# Shaping a nanobody against a dynein light chain

The target is a dynein light chain from Aphanomyces, and the sequence used here may cover just one domain of the protein.

Target sequence: MTTRENNKQLETDMDEHGDMKSDVLNQAAVAMEQFSEEKEISKHLKTWLEEKYGPTWHCIVGSEYKTSFTYESKNFIKFNVGKKCITLFRHS

The site centers on a helical stretch of the target, Lys21 to Gln34. It extends across the strand residues Leu10, Phe79, Asn80 and Val81 and out to loop residues such as Glu16, His17 and Gly82.

The binder is a nanobody, which meets this surface with its three variable loops (CDR1, CDR2 and CDR3) and part of its framework.

Starting sequence: QVQLQESGGGLVQPGGSLRLSCAASGFTSKRSLMSWVRQAPGEGREWVSSILWNYNTVYYADSVKGRFTIARDNVKNTLYLLMDSLKSDDTAVYYCARYELFTTTPYSWGQGTQVTVSS

Computed backbone of the complex, before any changes:
């Protein structure tokens, strides 16, 4: 058994006692099933979050990338799904 | 319909280990997010770990990284949580949850299994 799995599959400051983290992970699965194009996946996730939690969200979907941005505290998540990397953050 | 049954909880000393199981029965798609969530007395529920079944991608809360391992058995349709180096802060009822795709009601829940870490 591997007890030291320090896999960087998820990086977030979202509240552990809220639903937002789980919502994003679930909606990523929905988007990945419905769309093959990364732009469509990002649009789905951005739009879904804005509908439930209000504006303004931004989404990046790719394989490998570096970023620098300002975001509102507790409104950042970056995670892998298979070979894709998805970043969502809120900032108006 | 997915039916979820958690088991494997108990009383352990700090530093101990447990393996929780979540048996899923019924007629289910394998396209769901499955999760372990815990709730300590007087607290809201806290996300612990998830797996995206189709992508074999696993996620952990920072509080359990390096100590807990989520795993699945596709043949038995069973989800596991292997917990090592347990601490008193891990005391909670642990629930298995399954997110149903294409629905506004996101989770099917089990009844939970108690984990108590005390000297």

Residues are numbered sequentially along each chain, without an antibody numbering scheme. Nothing here has been tested at the bench: all structures and effects on binding are computed. Each variant is compared with the reference, meaning the best design so far, which at first is the starting sequence.

## The CDR loops across the helix and strands

What happens when the binder takes L52R in CDR2 and Y99L in CDR3?

Result: The variant ranks far lower. In the reference, binder Leu52 rests on target Val81, while binder Tyr99 lies against target Asn26 and hydrogen-bonds to Gln27. Arginine brings charge to a nonpolar contact and leucine cannot make that bond. Either could matter, but the variant cannot be placed reliably on the target.

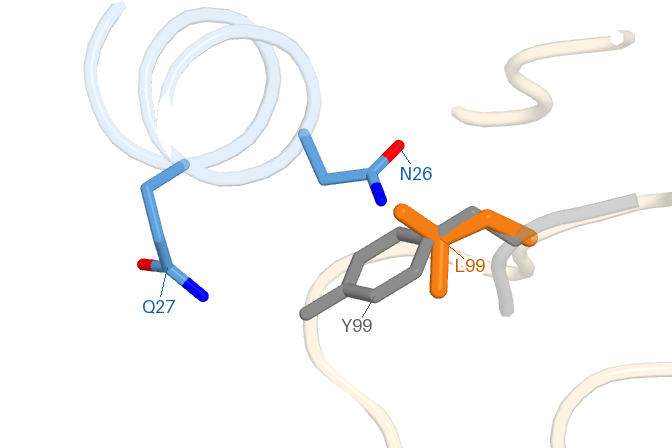
Y99L overlaid on the reference pose near target Asn26 and Gln27, with the old side chain gray, the new one orange and target residues blue. In every panel, a dashed line is a polar contact in that particular model; the discussion ignores those that don't recur across predictions.

How does T57L in CDR2 fare alongside Y99R?

Result: Predicted affinity falls sharply. Binder Thr57 normally contacts target Gln9 and hydrogen-bonds to the backbone of Gly82. Leucine removes a polar group there, while arginine replaces the ring facing the helix. The new binding arrangement is uncertain, and the swaps cannot be judged separately.

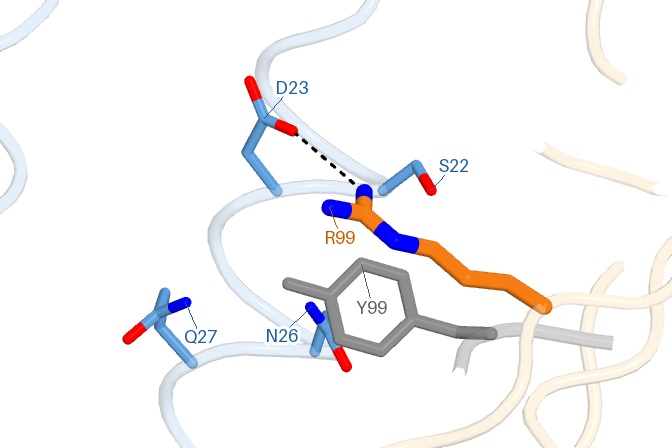
Y99R with target Ser22, Asp23, Asn26 and Gln27.

What does the CDR2 swap Y59M do alone?

Result: The predicted effect is negative. Binder Tyr59 spans target Gln9, Leu10, Leu25 and Phe79 and hydrogen-bonds to the backbone of Asn80. Methionine retains only Leu25 and Phe79, suggesting that a flexible, greasy chain does just part of the job of a broad ring with a polar tip.

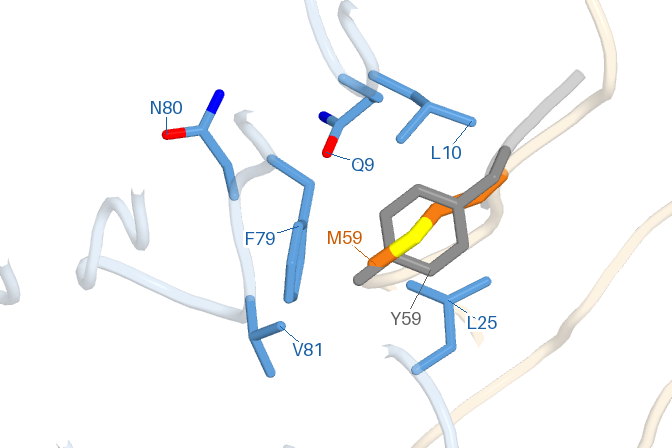
Y59M among target Gln9, Leu10, Leu25, Phe79 and Asn80.

What about L52G with Y59N, both in CDR2?

Result: The calculation strongly disfavors the pair. Glycine removes the side chain that covers target Val81, and asparagine offers much less surface to Leu25 and Phe79. Lost nonpolar packing is a plausible cause, although no dependable complex emerges to confirm it.

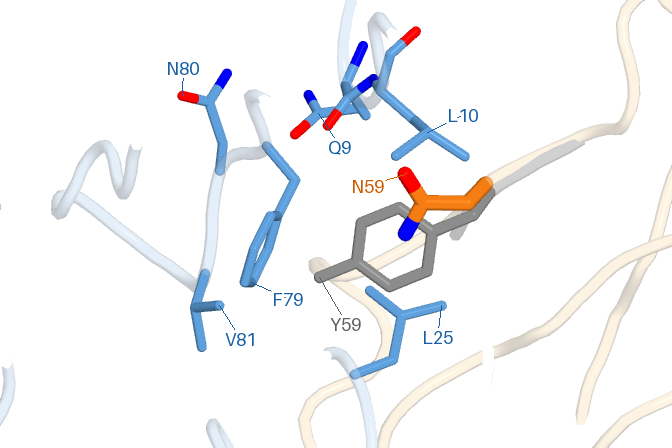
Y59N superimposed on the reference pose beside target Leu10, Leu25 and Phe79.

How does CDR2 respond to S50H and L52K?

Result: Together they are predicted to be very damaging. Binder Ser50 only grazes target Leu25, so histidine may crowd that spot, while lysine puts a charge where leucine meets target Val81. Both ideas rest on the reference structure, since the variant's position is unresolved.

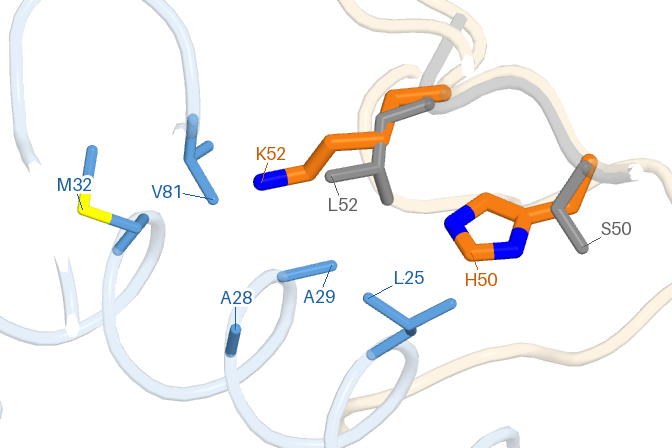
S50H and L52K laid onto the reference pose near target Leu25, Ala29 and Val81.

What follows from L33E in CDR1 plus Y59I?

Result: This variant ranks well below the reference. Binder Leu33 ordinarily leans on target Leu25 and Asn26, where a partly buried glutamate could be costly. Isoleucine, meanwhile, lacks the hydroxyl that binder Tyr59 offers the target backbone. The model gives no trustworthy picture of the new contacts.

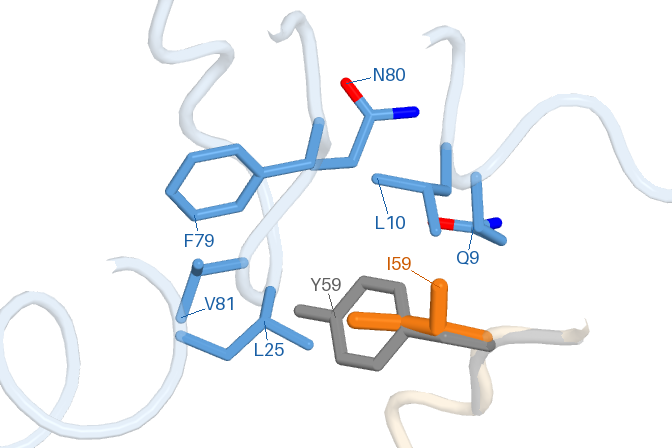
Y59I overlaid on the reference pose with target Leu25, Phe79 and Asn80.

And Y59N by itself?

Result: Predicted affinity drops steeply, and the binder no longer has a well-defined placement. Asparagine can form hydrogen bonds, but it is probably too short and polar to bridge target Leu10, Leu25 and Phe79. This swap alone could account for the earlier loss with L52G, which leaves the glycine's effect unknown.

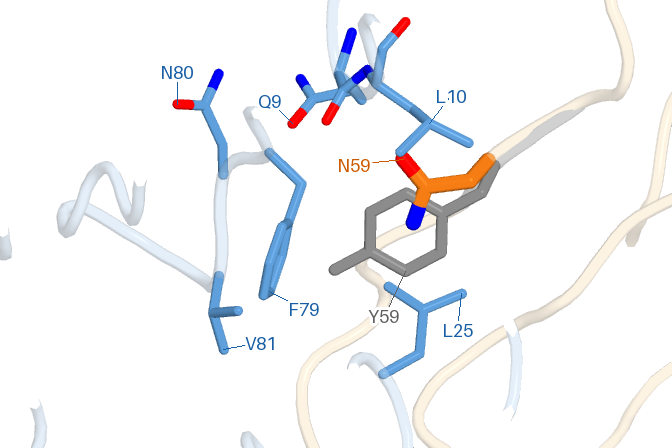
Y59N set onto the reference pose amid target Leu10, Leu25, Phe79 and Asn80.

Where does L33Y with Y99I land?

Result: It ranks much lower. Both original binder residues touch target Asn26. A larger side chain at position 33 may crowd the helix, and isoleucine at 99 cannot hydrogen-bond to target Gln27. The modelled complex is too uncertain to distinguish these possibilities.

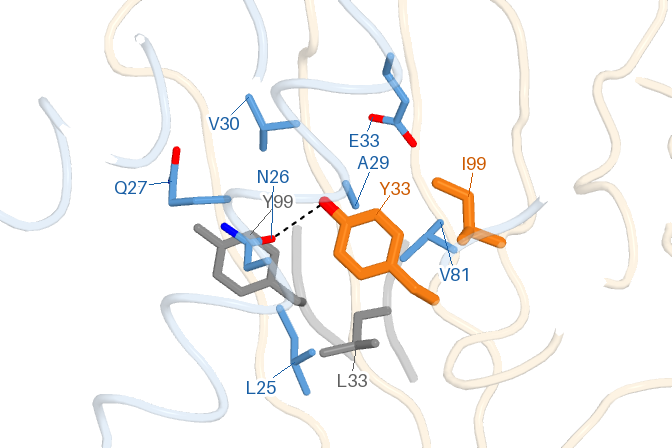
L33Y and Y99I with target Leu25, Asn26, Gln27 and Ala29.

What is the effect of L52E with the CDR3 swap F102Y?

Result: The predicted effect is strongly negative. Binder Phe102 sits against target Glu33 and Gln34, and tyrosine keeps its ring while adding a hydroxyl. Glutamate is the more drastic change, bringing charge toward target Val81. No convincing fit is found, as with the other charged residues at binder position 52, though each comes with a second swap.

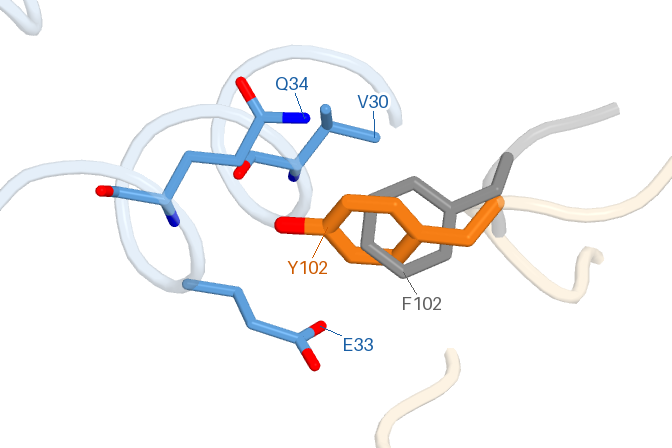
F102Y superimposed on the reference pose beside target Val30, Glu33 and Gln34.

## CDR3 and the polar face of the helix

What if Y99R is paired with V58S in CDR2?

Result: The combination is heavily disfavored by the calculation. Binder Arg99 keeps contact with target Asn26 and forms a salt bridge to Asp23, but the bond to Gln27 disappears. Binder position 58 only brushes target Gln9 before and after. A new salt bridge evidently does not guarantee a better prediction.

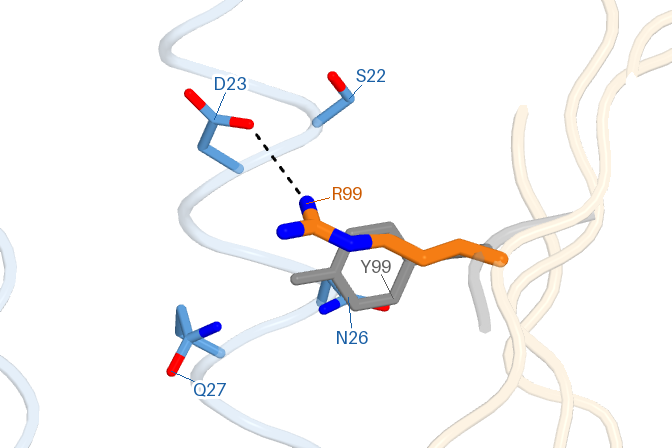
Y99R shown near target Asp23, Asn26 and Gln27.

How do Y99H and L101N, both in CDR3, compare with the reference?

Result: They are predicted to be tolerated, ranking about level, and are not carried forward. Binder His99 still meets target Asn26 but loses the bond to Gln27, and position 101 touches the helix only lightly in either form. Binder Arg31 also loses its salt bridge to target Glu33, and binder Phe102 its packing there. A ring at 99 may preserve what matters most, but the contacts do not explain why these losses cost so little.

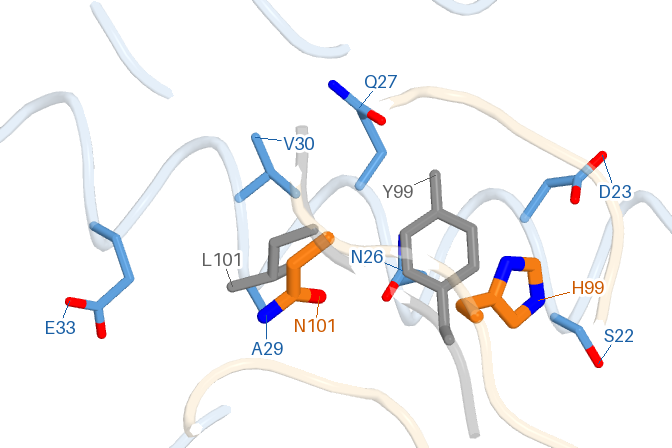
Y99H and L101N along target Asn26, Gln27, Val30 and Glu33.

## CDR2 around target Val81

What do the CDR2 swaps N54K and T57D bring?

Result: Predicted affinity rises, and this variant becomes the reference. Binder Asn54 has no consistent partner, whereas Lys54 reaches target Glu33 in a salt bridge. Binder Asp57 keeps the hydrogen bond to the backbone of target Gly82 and trades packing against Gln9 for Val81. Binder Leu33 also picks up target Ser22. The charge pairing is an appealing explanation, but either swap could be responsible.

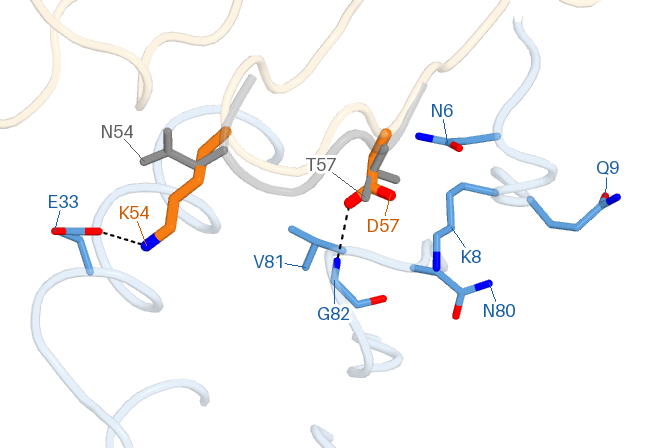
N54K and T57D with target Gln9, Glu33, Val81 and Gly82.

On that background, what comes of L52I and V58T?

Result: The variant ranks higher, so both swaps join the reference. Binder Ile52 holds on to target Val81 and adds Ala29, suggesting that a differently branched hydrocarbon fits well between strand and helix. Binder position 58 stays peripheral, its faint contact moving from target Lys8 to Gln9. Neither swap is tested alone.

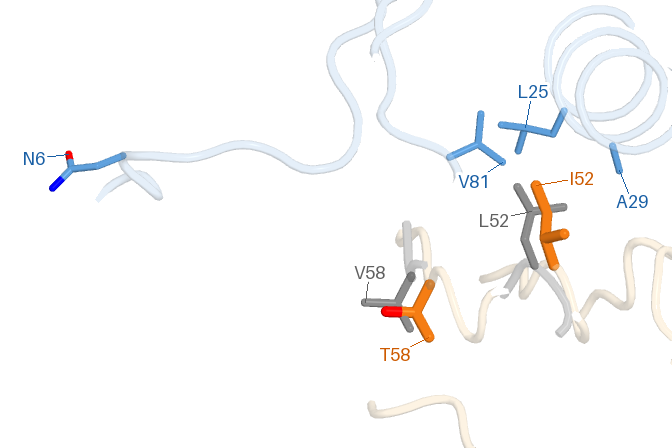
L52I and V58T with target Asn6, Leu25, Ala29 and Val81.

How does the same loop handle S50K and Y55F?

Result: The pair is predicted to be highly damaging. Binder Phe55 preserves tyrosine's contacts with target Met32, Val81 and Gly82. Binder Lys50 presses against target Ser22 and Leu25, hydrogen-bonding to the serine, and the nanobody shifts. Despite some new hydrogen bonds elsewhere, binder Leu33 loses those same two partners and binder Glu46 loses target His17. The long lysine may be displacing its neighbor, though the missing hydroxyl at 55 could also count.

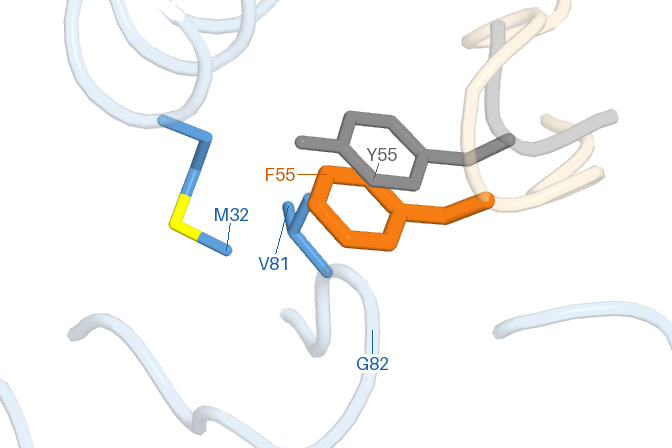
Y55F against target Met32, Val81 and Gly82.

## CDR1 beside the helix

What happens with the single swap L33V?

Result: The calculation favors it, and it enters the reference. Binder Leu33 packs against target Ser22, Leu25 and Asn26, while the shorter valine merely skims Leu25, Asn26 and Ala29. The gains appear elsewhere: binder Asp62 makes a backbone hydrogen bond with target Glu16, binder Lys65 bonds to the backbone of target Leu10, and binder Tyr99 recovers its bond to target Gln27. Binder Ile52 gives up target Ala29. A smaller residue may let the rest of the interface settle more comfortably.

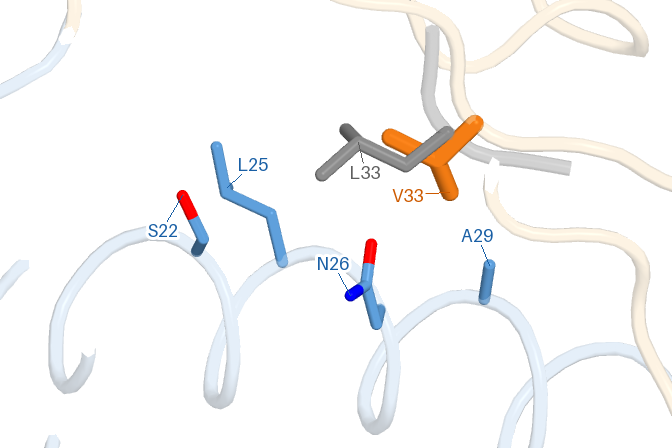
L33V facing target Ser22, Leu25, Asn26 and Ala29.

## CDR3 on the helix and CDR2 on the strand

What does CDR3 make of F102G with P106Y?

Result: The variant ranks lower. Binder Phe102 covers target Val30 and Glu33 in the reference, and glycine keeps no lasting hold on either. Binder position 106 has no regular partner as proline or tyrosine. Binder Val33 gains target Asn26, but binder Lys65 loses its bond to target Leu10. Removal of the ring at 102 seems the likeliest cause.

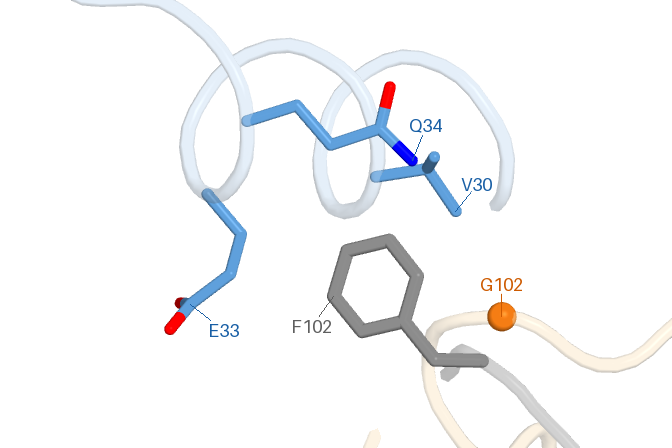
F102G beside target Val30, Glu33 and Gln34.

How about D57S in CDR2 with Y107D in CDR3?

Result: Predicted affinity falls a long way. Binder Ser57 loses aspartate's bond to target Gly82 and its close packing on Val81. Binder Asp107 gives up tyrosine's light contact with target Asp23 and Asn26, perhaps because the two aspartates repel. The hydrogen bonds from binder Asp62, Lys65 and Tyr99 vanish too, so the disturbance spreads beyond either swap.

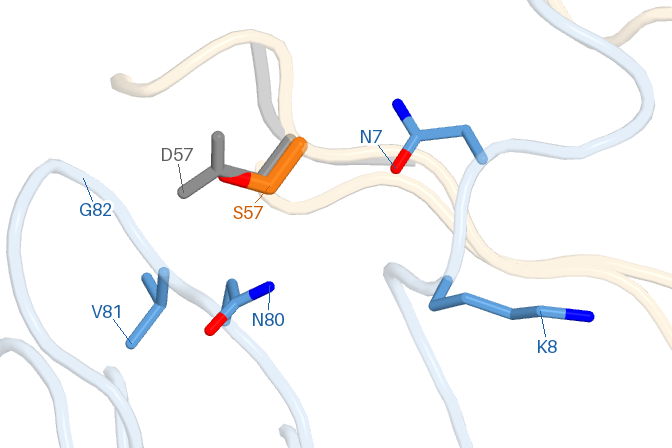
D57S near target Asn80, Val81 and Gly82.

What if D57E accompanies Y59M?

Result: The predicted effect is large and negative. Binder Glu57 keeps aspartate's contacts with target Val81 and Gly82, whereas binder Met59 again loses target Leu10 and the bond to Asn80. Binder Asp62 and Lys65 lose their hydrogen bonds, and binder Glu46 comes close to the like-charged target Glu16. Methionine's earlier showing makes it a suspect, but the longer acid may add to the cost.

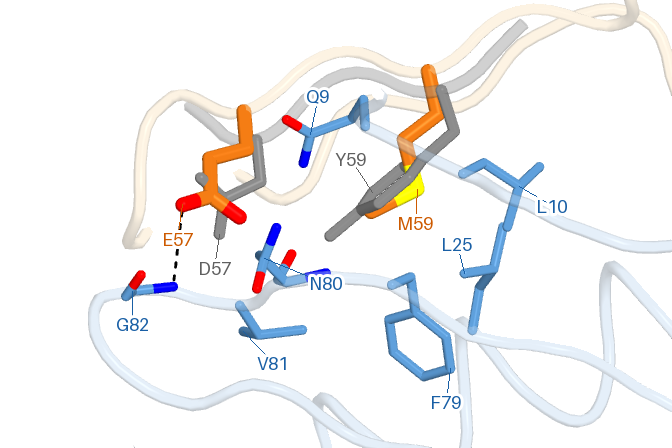
D57E and Y59M with target Leu10, Leu25, Phe79, Asn80, Val81 and Gly82.

How does F102G fare on its own?

Result: It ranks far below the reference. Binder Gly102 only grazes target Gln27 and Val30, in place of the ring's packing on Val30 and Glu33. Binder Val33 gains contact with the helix, but binder Asp62, Lys65 and Tyr99 lose their hydrogen bonds, suggesting that the ring helps steady the whole interface. The penalty is milder when P106Y is present, for reasons no direct contact at 106 explains.

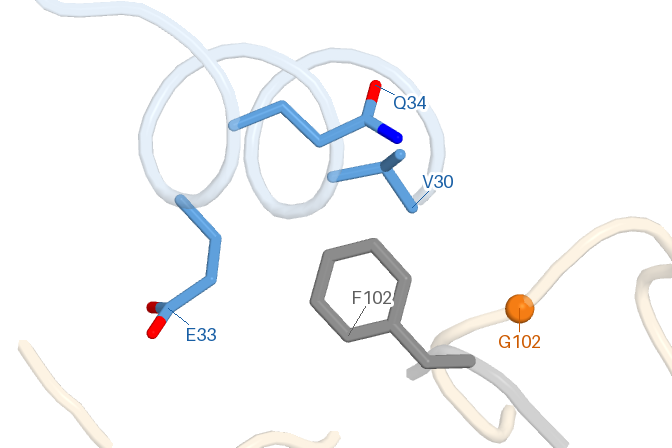
The lone F102G swap with target Val30, Glu33 and Gln34.

## The whole interface

The best design overall is the L33V variant, which also carries L52I, N54K, T57D and V58T. It ranks far higher than the starting nanobody, and its interface is predicted with confidence.

Final sequence: QVQLQESGGGLVQPGGSLRLSCAASGFTSKRSVMSWVRQAPGEGREWVSSIIWKYNDTYYADSVKGRFTIARDNVKNTLYLLMDSLKSDDTAVYYCARYELFTTTPYSWGQGTQVTVSS

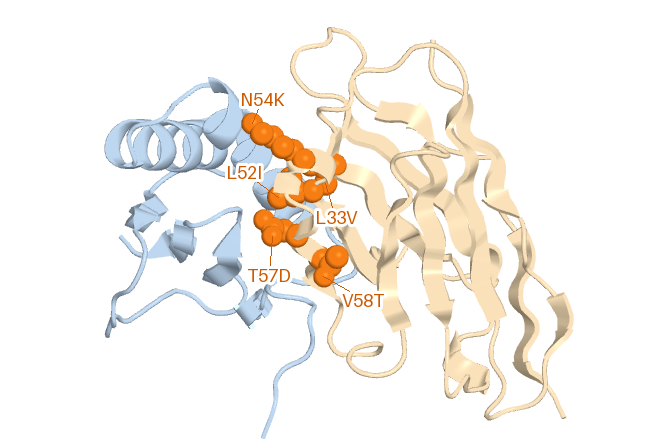
The final complex, with the target pale blue, the binder pale orange and the side chains that differ from the start as orange spheres.

## What this target wants from a binder

The predictions favor aromatic anchors in both CDR2 and CDR3. Binder Tyr59 covers target Leu10, Leu25 and Phe79 while bonding to the backbone of Asn80, and binder Phe102 lies over target Val30 and Glu33. Single swaps support both. A polar ring also appears to suit binder position 99, opposite target Asn26, although that evidence comes from paired swaps.

Around target Val81, the favored binder has a branched hydrophobic residue at 52, a ring at 55 and an aspartate at 57 that bonds to target Gly82. It also offers Lys54 to target Glu33 and a compact valine at 33 to the helix. Binder Arg31 and Leu101 add helix contacts, and framework residues Glu46, Trp47, Asp62 and Lys65 engage the region around target Leu10 and Glu16, though none is probed individually.

The calculations argue most clearly against replacing the rings at binder positions 59 and 102. More tentatively, they disfavor charge at 52, bulk at 50, and glutamate or tyrosine at 33. What they favor is a binder that keeps its anchors and leaves room beside the helix for the surrounding hydrogen bonds to form.